# Designing a minibinder for a strand of a Sulfolobaceae peptidase domain

The surface this binder covers is a largely hydrophobic strand near the target's C-terminus, together with the residues that flank it. The target is a peptidase A2 domain-containing protein from Sulfolobaceae, possibly just one domain of it, and the binder has 64 residues. All structures and outcomes here come from computational modelling and scoring of the interface, not from experiments.

Target sequence: MRLMGNITQSDEIVIDGYIVKDNLKEKVTLKIDTGFTGYDVAIPSNTARKLGLNPSGYANFSTPSGNIPLATGNDAYLCLGNNKYRVIYVIHYGAYPLISNSFLKRIPEIMIIDFTNYSAIIILK

Starting binder: MITDVIKDGDVLTLEFDNGDIIEIDTKERTVTPIKRKEPHDLLVTFSTGITVRIYPDGSAVVTN

Computed backbone of the complex, before any changes:
């Protein structure tokens, strides 16, 4: 399975997918965030509300402006291409969904980043 | 620009719109520019943990 991504002018990799709960899904463009560990995805609060996510816990996240507590859960899926992955998520106040770098390294068989053409090719298992 | 990616066992072949071809052998840990008309600036990562960095000057680094 081949998934096409883009590299922004600020060298951020973005990919398209869906966040899914039960029969509801939300189309998203996700950014890779290398400072994001311990969880698979960060989901914006408005997206979580639309999907009716039921977080099961909280965790503190260290930011340059201090610690913030964010709700966490595991009742959602991330769909990339034809593949569906159950995710451990955090609900955050940012506008864009995020994928952790470690999660993205687990799901592709091969990832090719072309810095000349600002493109990415992701070959899924 | 890459127009095709061909995986055959341990060998990944990248084909470009200008006819350039780069072959990456993950078993032998080699990068062979079979045909190279233009510089390429690439990062290729494999689920095995192998990372291949191809620089515009034609050099390449294979790491685990």
């Amino acid at each position: 399975m081949r998934l096409m991504g883009n590299i922004t002018q600020s060298d951020e990799i973005v990919i398209d997918g869906y966040i899914v709960k039960d029969n509801l899904k939300e189309k998203v463009t996700l950014k890779i965030d290398t400072g994001f560990t311990g969880y698979d995805v960060a989901i914006p609060s408005n997206t979580a509300r639309k999907l009716g996510l039921n977080p099961s816990g909280y965790a503190n996240f260290s930011t340059p402006s201090g610690n913030i507590p964010l709700a966490t859960g595991n009742d959602a899926y991330l769909c990339l291409g034809n593949n569906k992955y159950r995710v451990i998520y955090v609900i955050h106040y940012g506008a864009y969904p995020l994928i952790s770098n470690s999660f993205l390294k687990r799901i592709p068989e091969i990832m090719i980043i072309d810095f000349t053409n600002y493109s990415a090719i992701i070959i899924l298992k | 620009m890459i127009t095709d990616v061909i995986k055959d066992g341990d060998v990944l072949t990248l084909e470009f719109d200008n006819g350039d071809i780069i072959e990456i052998d993950t078993k032998e840990r080699t990068v062979t520019p079979i045909k190279r008309k233009e510089p390429h600036d690439l990062l290729v990562t494999f689920s095995t943990g192998i990372t291949v960095r191809i620089y515009p000057d034609g050099s390449a680094v294979v790491t685990n």

At the start, binder residues 41 to 47 pair with the target strand, hydrogen-bonding backbone to backbone with target F115, I113, M111 and E109. Binder I2, V5, K7 and L12 cover target I110, I112, I121 and I123 beside it, while binder D4 and K7 form salt bridges with target R2 and E109, respectively. Each step makes one or more swaps in the parent, the best design so far, and is compared with it.

## The paired strand

What happens with T to F at position 45, in the middle of the binder's paired strand?

Prediction: The swap is neutral, and the parent stays. Binder T45 offers only a backbone hydrogen bond to target M111. F45 keeps it and lays its ring against target M111 and I113, while binder S47 gains a hydrogen bond to the backbone of target E109. The ring seems to suit these nonpolar neighbours, and the contacts do not explain why the ranking holds still.

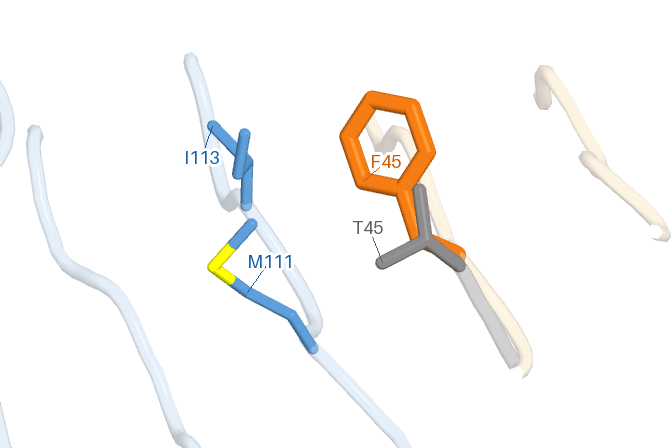
T to F at position 45 beside target M111 and I113, with the old side chain gray, the new one orange and target residues blue. Only one of the repeated predictions is pictured each time, with dashes for its possible hydrogen bonds; a bond that most other predictions lack is treated as absent in the text.

How does the binder fare with L to W at position 43, S to K at position 47 and R to F at position 53?

Prediction: It ranks better and becomes the parent. W43 keeps the leucine's backbone bond to target I113 and its contacts with I113 and F115. In the loop after the strand, K47 retains the serine's hold on target E109, adds a salt bridge to it, and reaches target R106, hydrogen-bonding to its backbone. Binder K7 lets go of E109, and F53, on the next strand, loses the arginine's contact with target F115. The lysine adds the most visible chemistry, but this step alone cannot divide the credit.

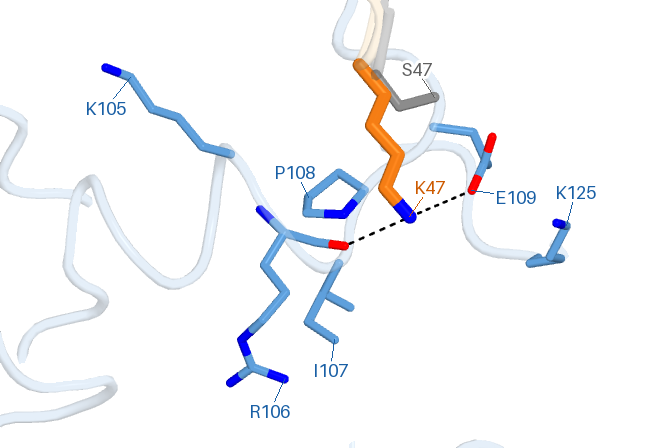
S to K at position 47, with target K105 through E109 and K125.

## The binder's N-terminal strands

What comes of L to F at position 12, in the binder's second strand?

Prediction: The variant scores below the parent and is dropped. Both side chains rest on target I110, but with phenylalanine, binder V5 loses target I112 and I121, and binder K7 loses I110. Binder I2 picks up I112 and K7 regains its salt bridge to target E109. The larger ring probably displaces its neighbours from the hydrophobic patch.

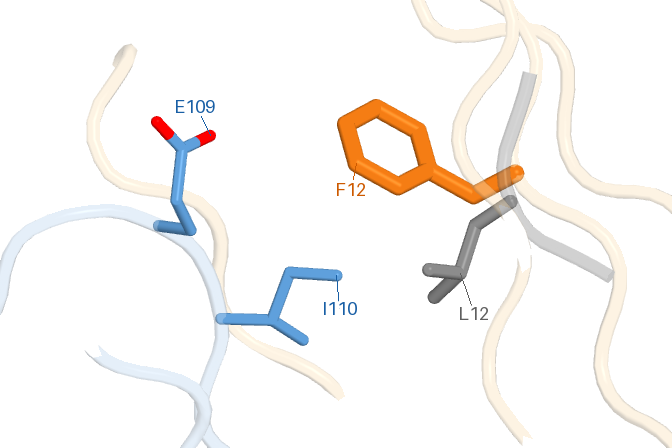
L to F at position 12, near target E109 and I110.

What about G to K at position 9, in the loop between the first two strands?

Prediction: This swap is harmless but brings no gain, so it is not kept. Neither glycine nor lysine makes a lasting contact with the target, which likely explains why the added length and charge matter so little.

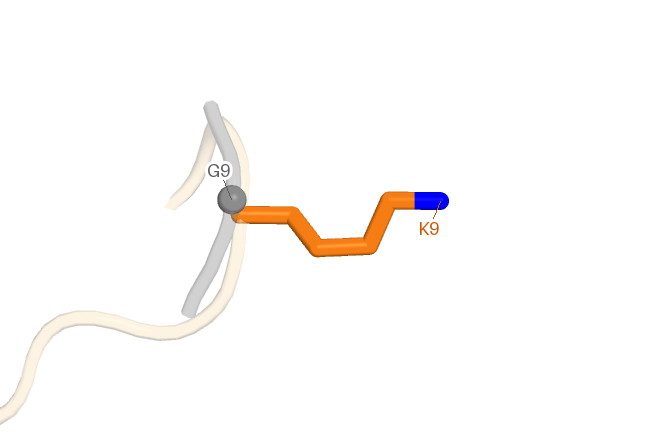
G to K at position 9, with no target residue close enough to draw.

## Side chains facing target I112 and D114

What is the effect of L to H at position 42, early in the paired strand?

Prediction: The swap is strongly deleterious and is discarded. Binder L42 lies against target D114, whereas the histidine variant cannot be placed on the target with confidence. A polar ring might look like a good partner for aspartate, but the leucine's nonpolar shape may be what seats this end of the strand.

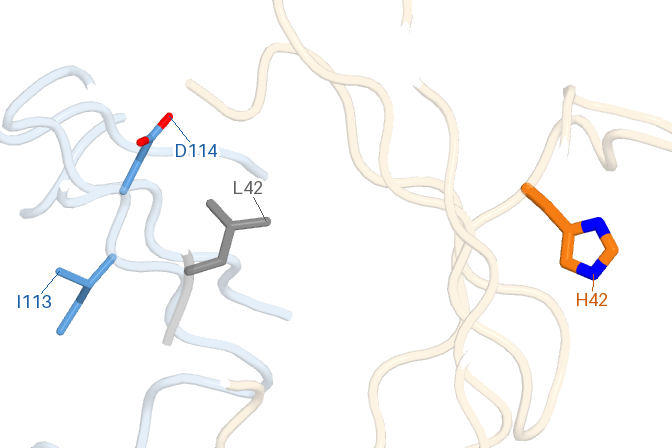
L to H at position 42, laid onto the parent's pose, with target I113 and D114.

How does V to M at position 5, in the binder's first strand, turn out?

Prediction: It ranks far worse, leaving the parent in place. Binder V5 sits against target I112 and I121; with methionine, the binding arrangement becomes uncertain. Both residues are hydrophobic, so shape is the likelier issue. Valine is compact and favors strands, while a longer, flexible chain may not fit this space.

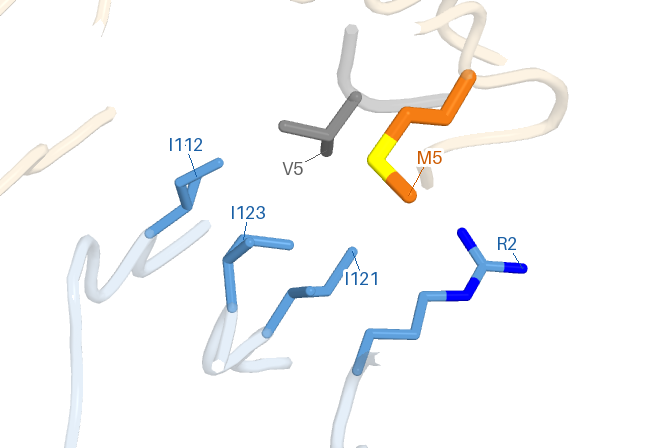
V to M at position 5, among target R2, I112, I121 and I123.

What follows from V to G at position 44, at the centre of the paired strand?

Prediction: Binding is predicted to weaken sharply, and the swap is not carried forward. Binder V44 packs against target I112, but glycine only grazes M111 and I112. Binder K47 also loses its packing against target R106, despite new contacts from binder M1 to target N117 and from binder W43 to target M111. Removing the side chain probably leaves a hydrophobic gap and loosens the strand.

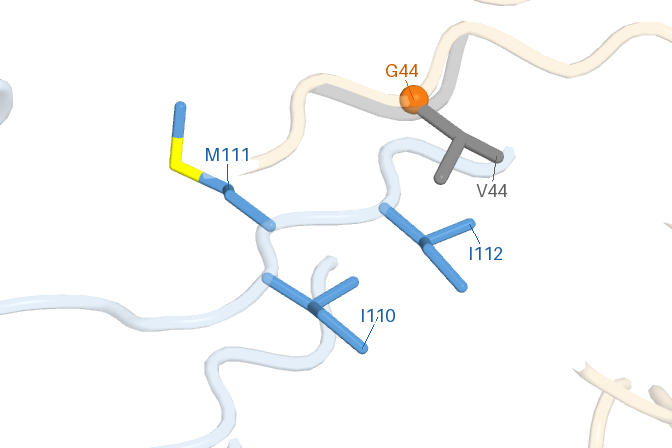
V to G at position 44, opposite target I110, M111 and I112.

## The ends of the paired strand

What does K to F at position 47 do in the loop facing target E109?

Prediction: The design ranks worse, so lysine stays. F47 keeps the backbone bond to E109 and spreads over target L104 and P108 through M111, but gives up the salt bridge and the hydrogen bond to target R106. Binder K7 takes over the salt bridge, and binder W43 loses its packing on target I113. Broader nonpolar contact apparently does not replace the lysine's polar bonds.

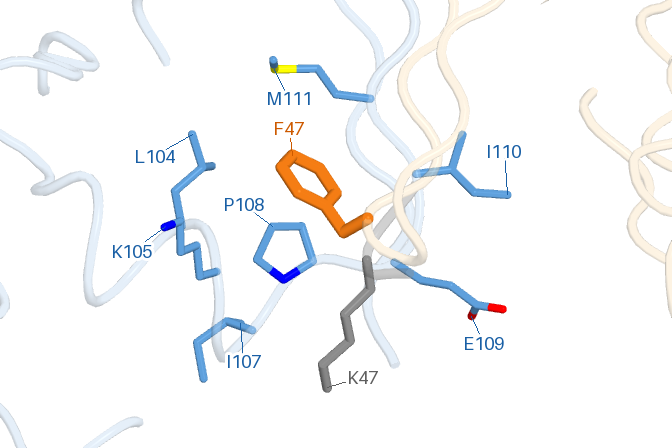
K to F at position 47, with target L104, K105 and I107 through M111.

What results from combining L to G at position 14, D to I at position 41 and F to N at position 46?

Prediction: The combination is very harmful and is set aside. In the parent, L14 in the second strand just brushes target I112, D41 bonds to the backbone of target F115 and lies against that residue, and F46 covers target I110. The variant has no reliable placement. Losing two hydrophobic side chains could undermine both fold and interface, though no single swap can be blamed.

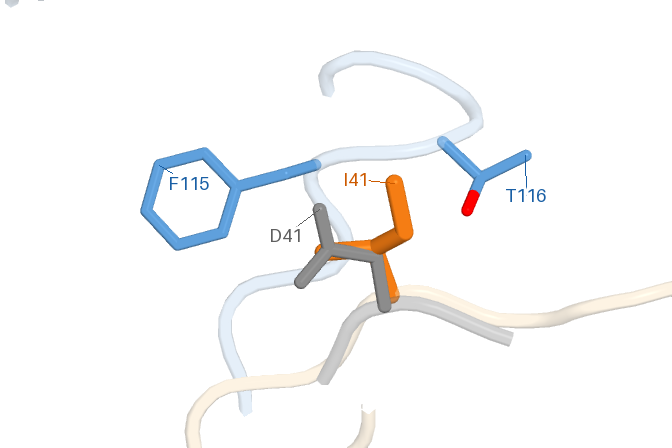
D to I at position 41, next to target F115 and T116.

And what of I to Y at position 2, D to N at position 41 and L to F at position 42?

Prediction: Together they score far below the parent, which stays. Binder I2, near the N-terminus, contacts target I121, while D41 and L42 meet target F115 and D114. After the swaps, the model settles on no dependable complex. Two aromatic rings may crowd sites that held aliphatic chains, but their effects cannot be separated from that of the lost charge.

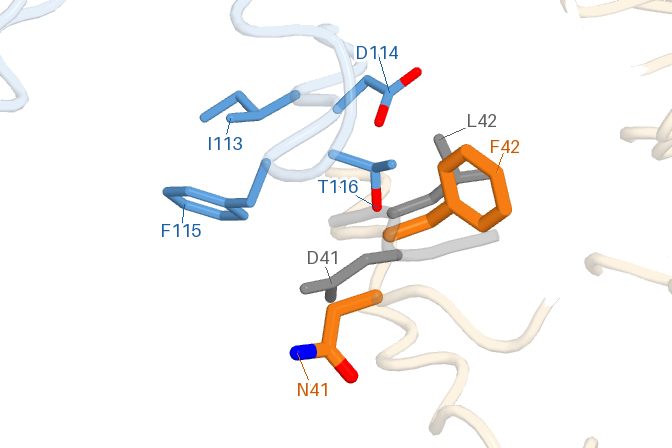
D to N at position 41 and L to F at position 42, alongside target I113 through T116.

What happens with K to S at position 47, which restores the starting residue?

Prediction: The reversal is deleterious and is not kept. Serine preserves the backbone bond and packing with target E109, but neither forms a salt bridge nor reaches target R106. Binder K7 returns to E109 without making up the difference. Because W43 and F53 remain, this step isolates a contribution from the lysine, plausibly through its length and charge.

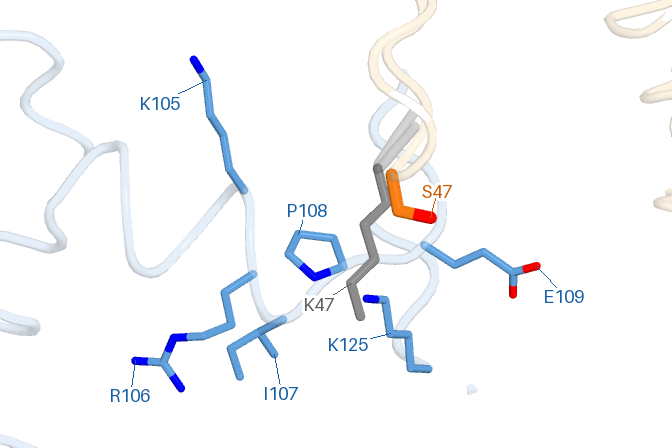
K to S at position 47, facing target K105 through E109 and K125.

## Along the strand from target E109 to F115

How does the design respond to V to I at position 44?

Prediction: The swap is beneficial, and the variant becomes the parent. Binder I44 rests on target I112 just as valine does, with no new partner. Isoleucine keeps the strand-favoring branched shape and adds a carbon, so it probably fills the space more fully. That reading also fits the large loss with glycine.

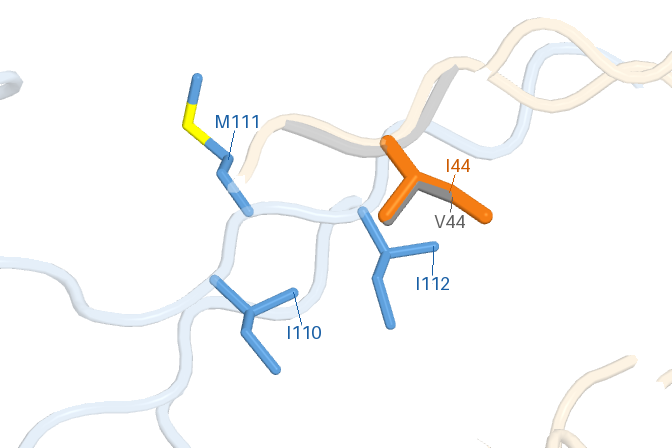
V to I at position 44, across from target I110, M111 and I112.

What comes of L to M at position 12, D to N at position 41 and K to P at position 47?

Prediction: This set ranks far worse and is dropped. M12 adds target I112 to the leucine's contact with I110, N41 meets target F115 as aspartate does, and binder V5 loses target I121. P47 still touches target E109 but loses the backbone bond, the salt bridge and the reach to target R106. Proline has no backbone NH to donate, making it a plausible cause, though the swaps are not tested apart.

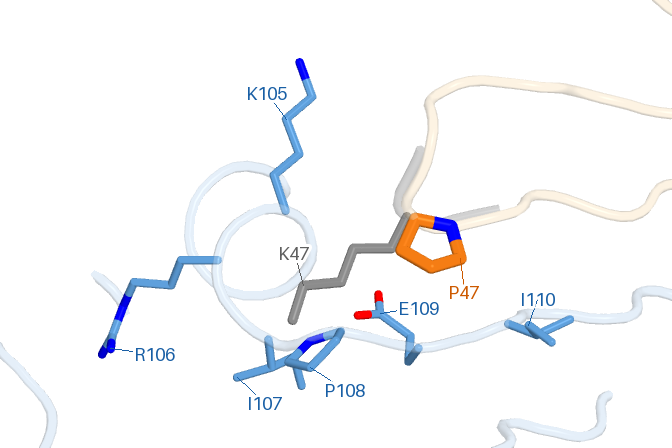
K to P at position 47, beside target K105 through I110.

What is the result of L to N at position 42?

Prediction: The score falls far below the parent's, so leucine remains. Binder L42 leans on target D114, and with asparagine no trustworthy binding position emerges. Asparagine is close to leucine in size but polar. Taken with histidine, this suggests a need for nonpolar packing here, even opposite an acidic residue.

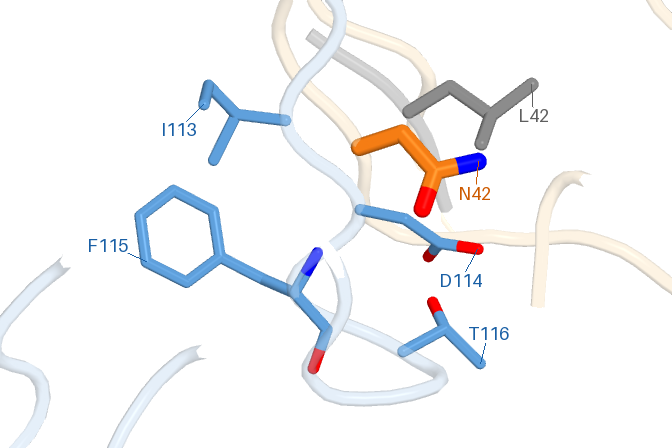
L to N at position 42, near target I113 through T116.

How does K to L at position 47 fare?

Prediction: It is expected to weaken binding greatly and is left behind. Leucine keeps the backbone bond and packing with target E109, but loses the salt bridge and all contact with target R106. Binder K7 again pairs with E109. The missing amine fits the losses with serine and phenylalanine, although the contacts do not explain why this drop is larger.

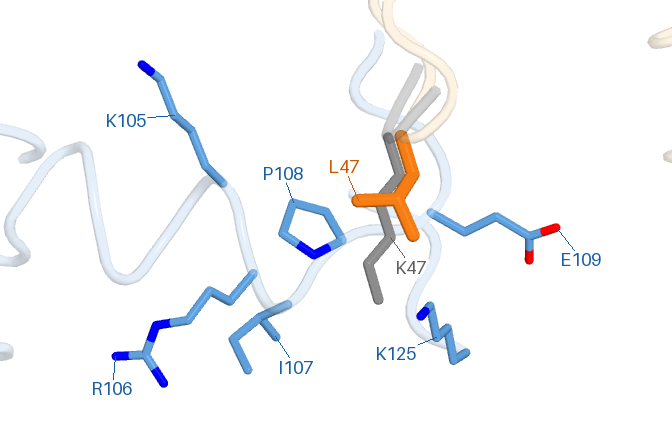
K to L at position 47, with target K105 through E109 and K125.

What does T to F at position 45 do in a parent that now carries W43, I44, K47 and F53?

Prediction: Here it is helpful and is kept. As before, F45 holds the threonine's backbone bond to target M111 and adds packing against M111 and I113. Binder D41 also gains a hydrogen bond to target T116 that involves the backbone. The same swap is neutral in the starting design, so its value seems to depend on context. Perhaps W43, on the same face of the strand, helps seat the ring, but no variant isolates that.

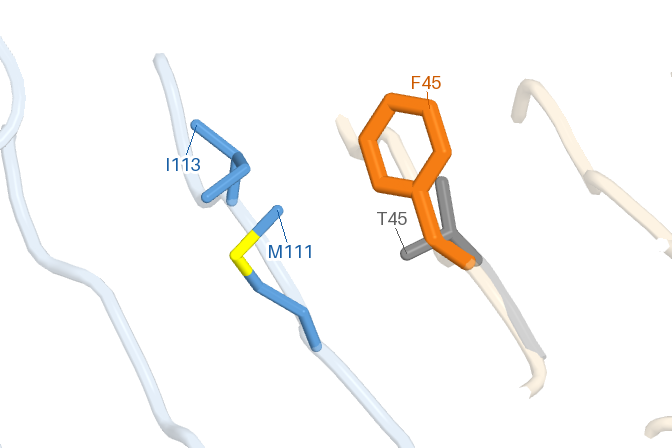
T to F at position 45, against target M111 and I113.

## What the target wants from a binder

The best design carries W43, I44, F45, K47 and F53. It ranks far better than the start, and its interface is predicted with confidence.

Final binder: MITDVIKDGDVLTLEFDNGDIIEIDTKERTVTPIKRKEPHDLWIFFKTGITVFIYPDGSAVVTN

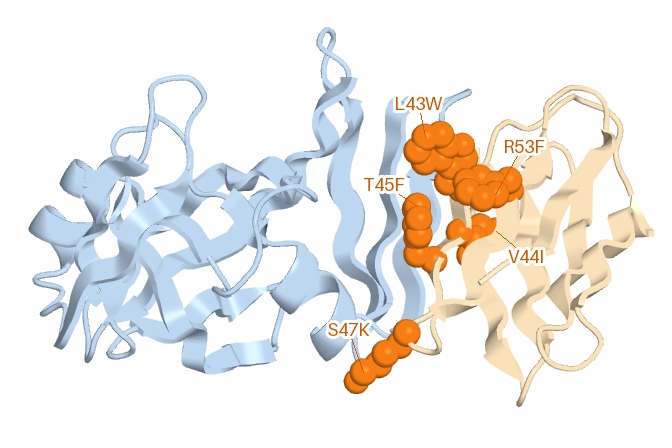
The whole final complex, with the target pale blue, the binder pale orange and side chains that differ from the start as orange spheres.

The predictions favor a binder strand that pairs with target E109 through F115 by backbone hydrogen bonds from positions 41, 43, 45 and 47. On one face, they favor leucine at 42 against target D114 and a branched hydrophobic residue at 44, preferably isoleucine, against target I112. Binder F46 covers target I110, though it is never changed alone. On the other face, W43 and F45 cover target M111, I113 and F115. The benefit of F45 depends on context, and neither W43 nor F53 has a separately established benefit.

At position 47, the predictions favor lysine, which reaches both the charge of target E109 and the backbone of target R106. Beside the strand, they favor valine at 5 and leucine at 12 over the target's isoleucine patch, while position 9 tolerates lysine without gain. They argue against histidine or asparagine at 42, glycine at 44, methionine at 5, phenylalanine at 12 and uncharged replacements at 47, even one that touches more of the target.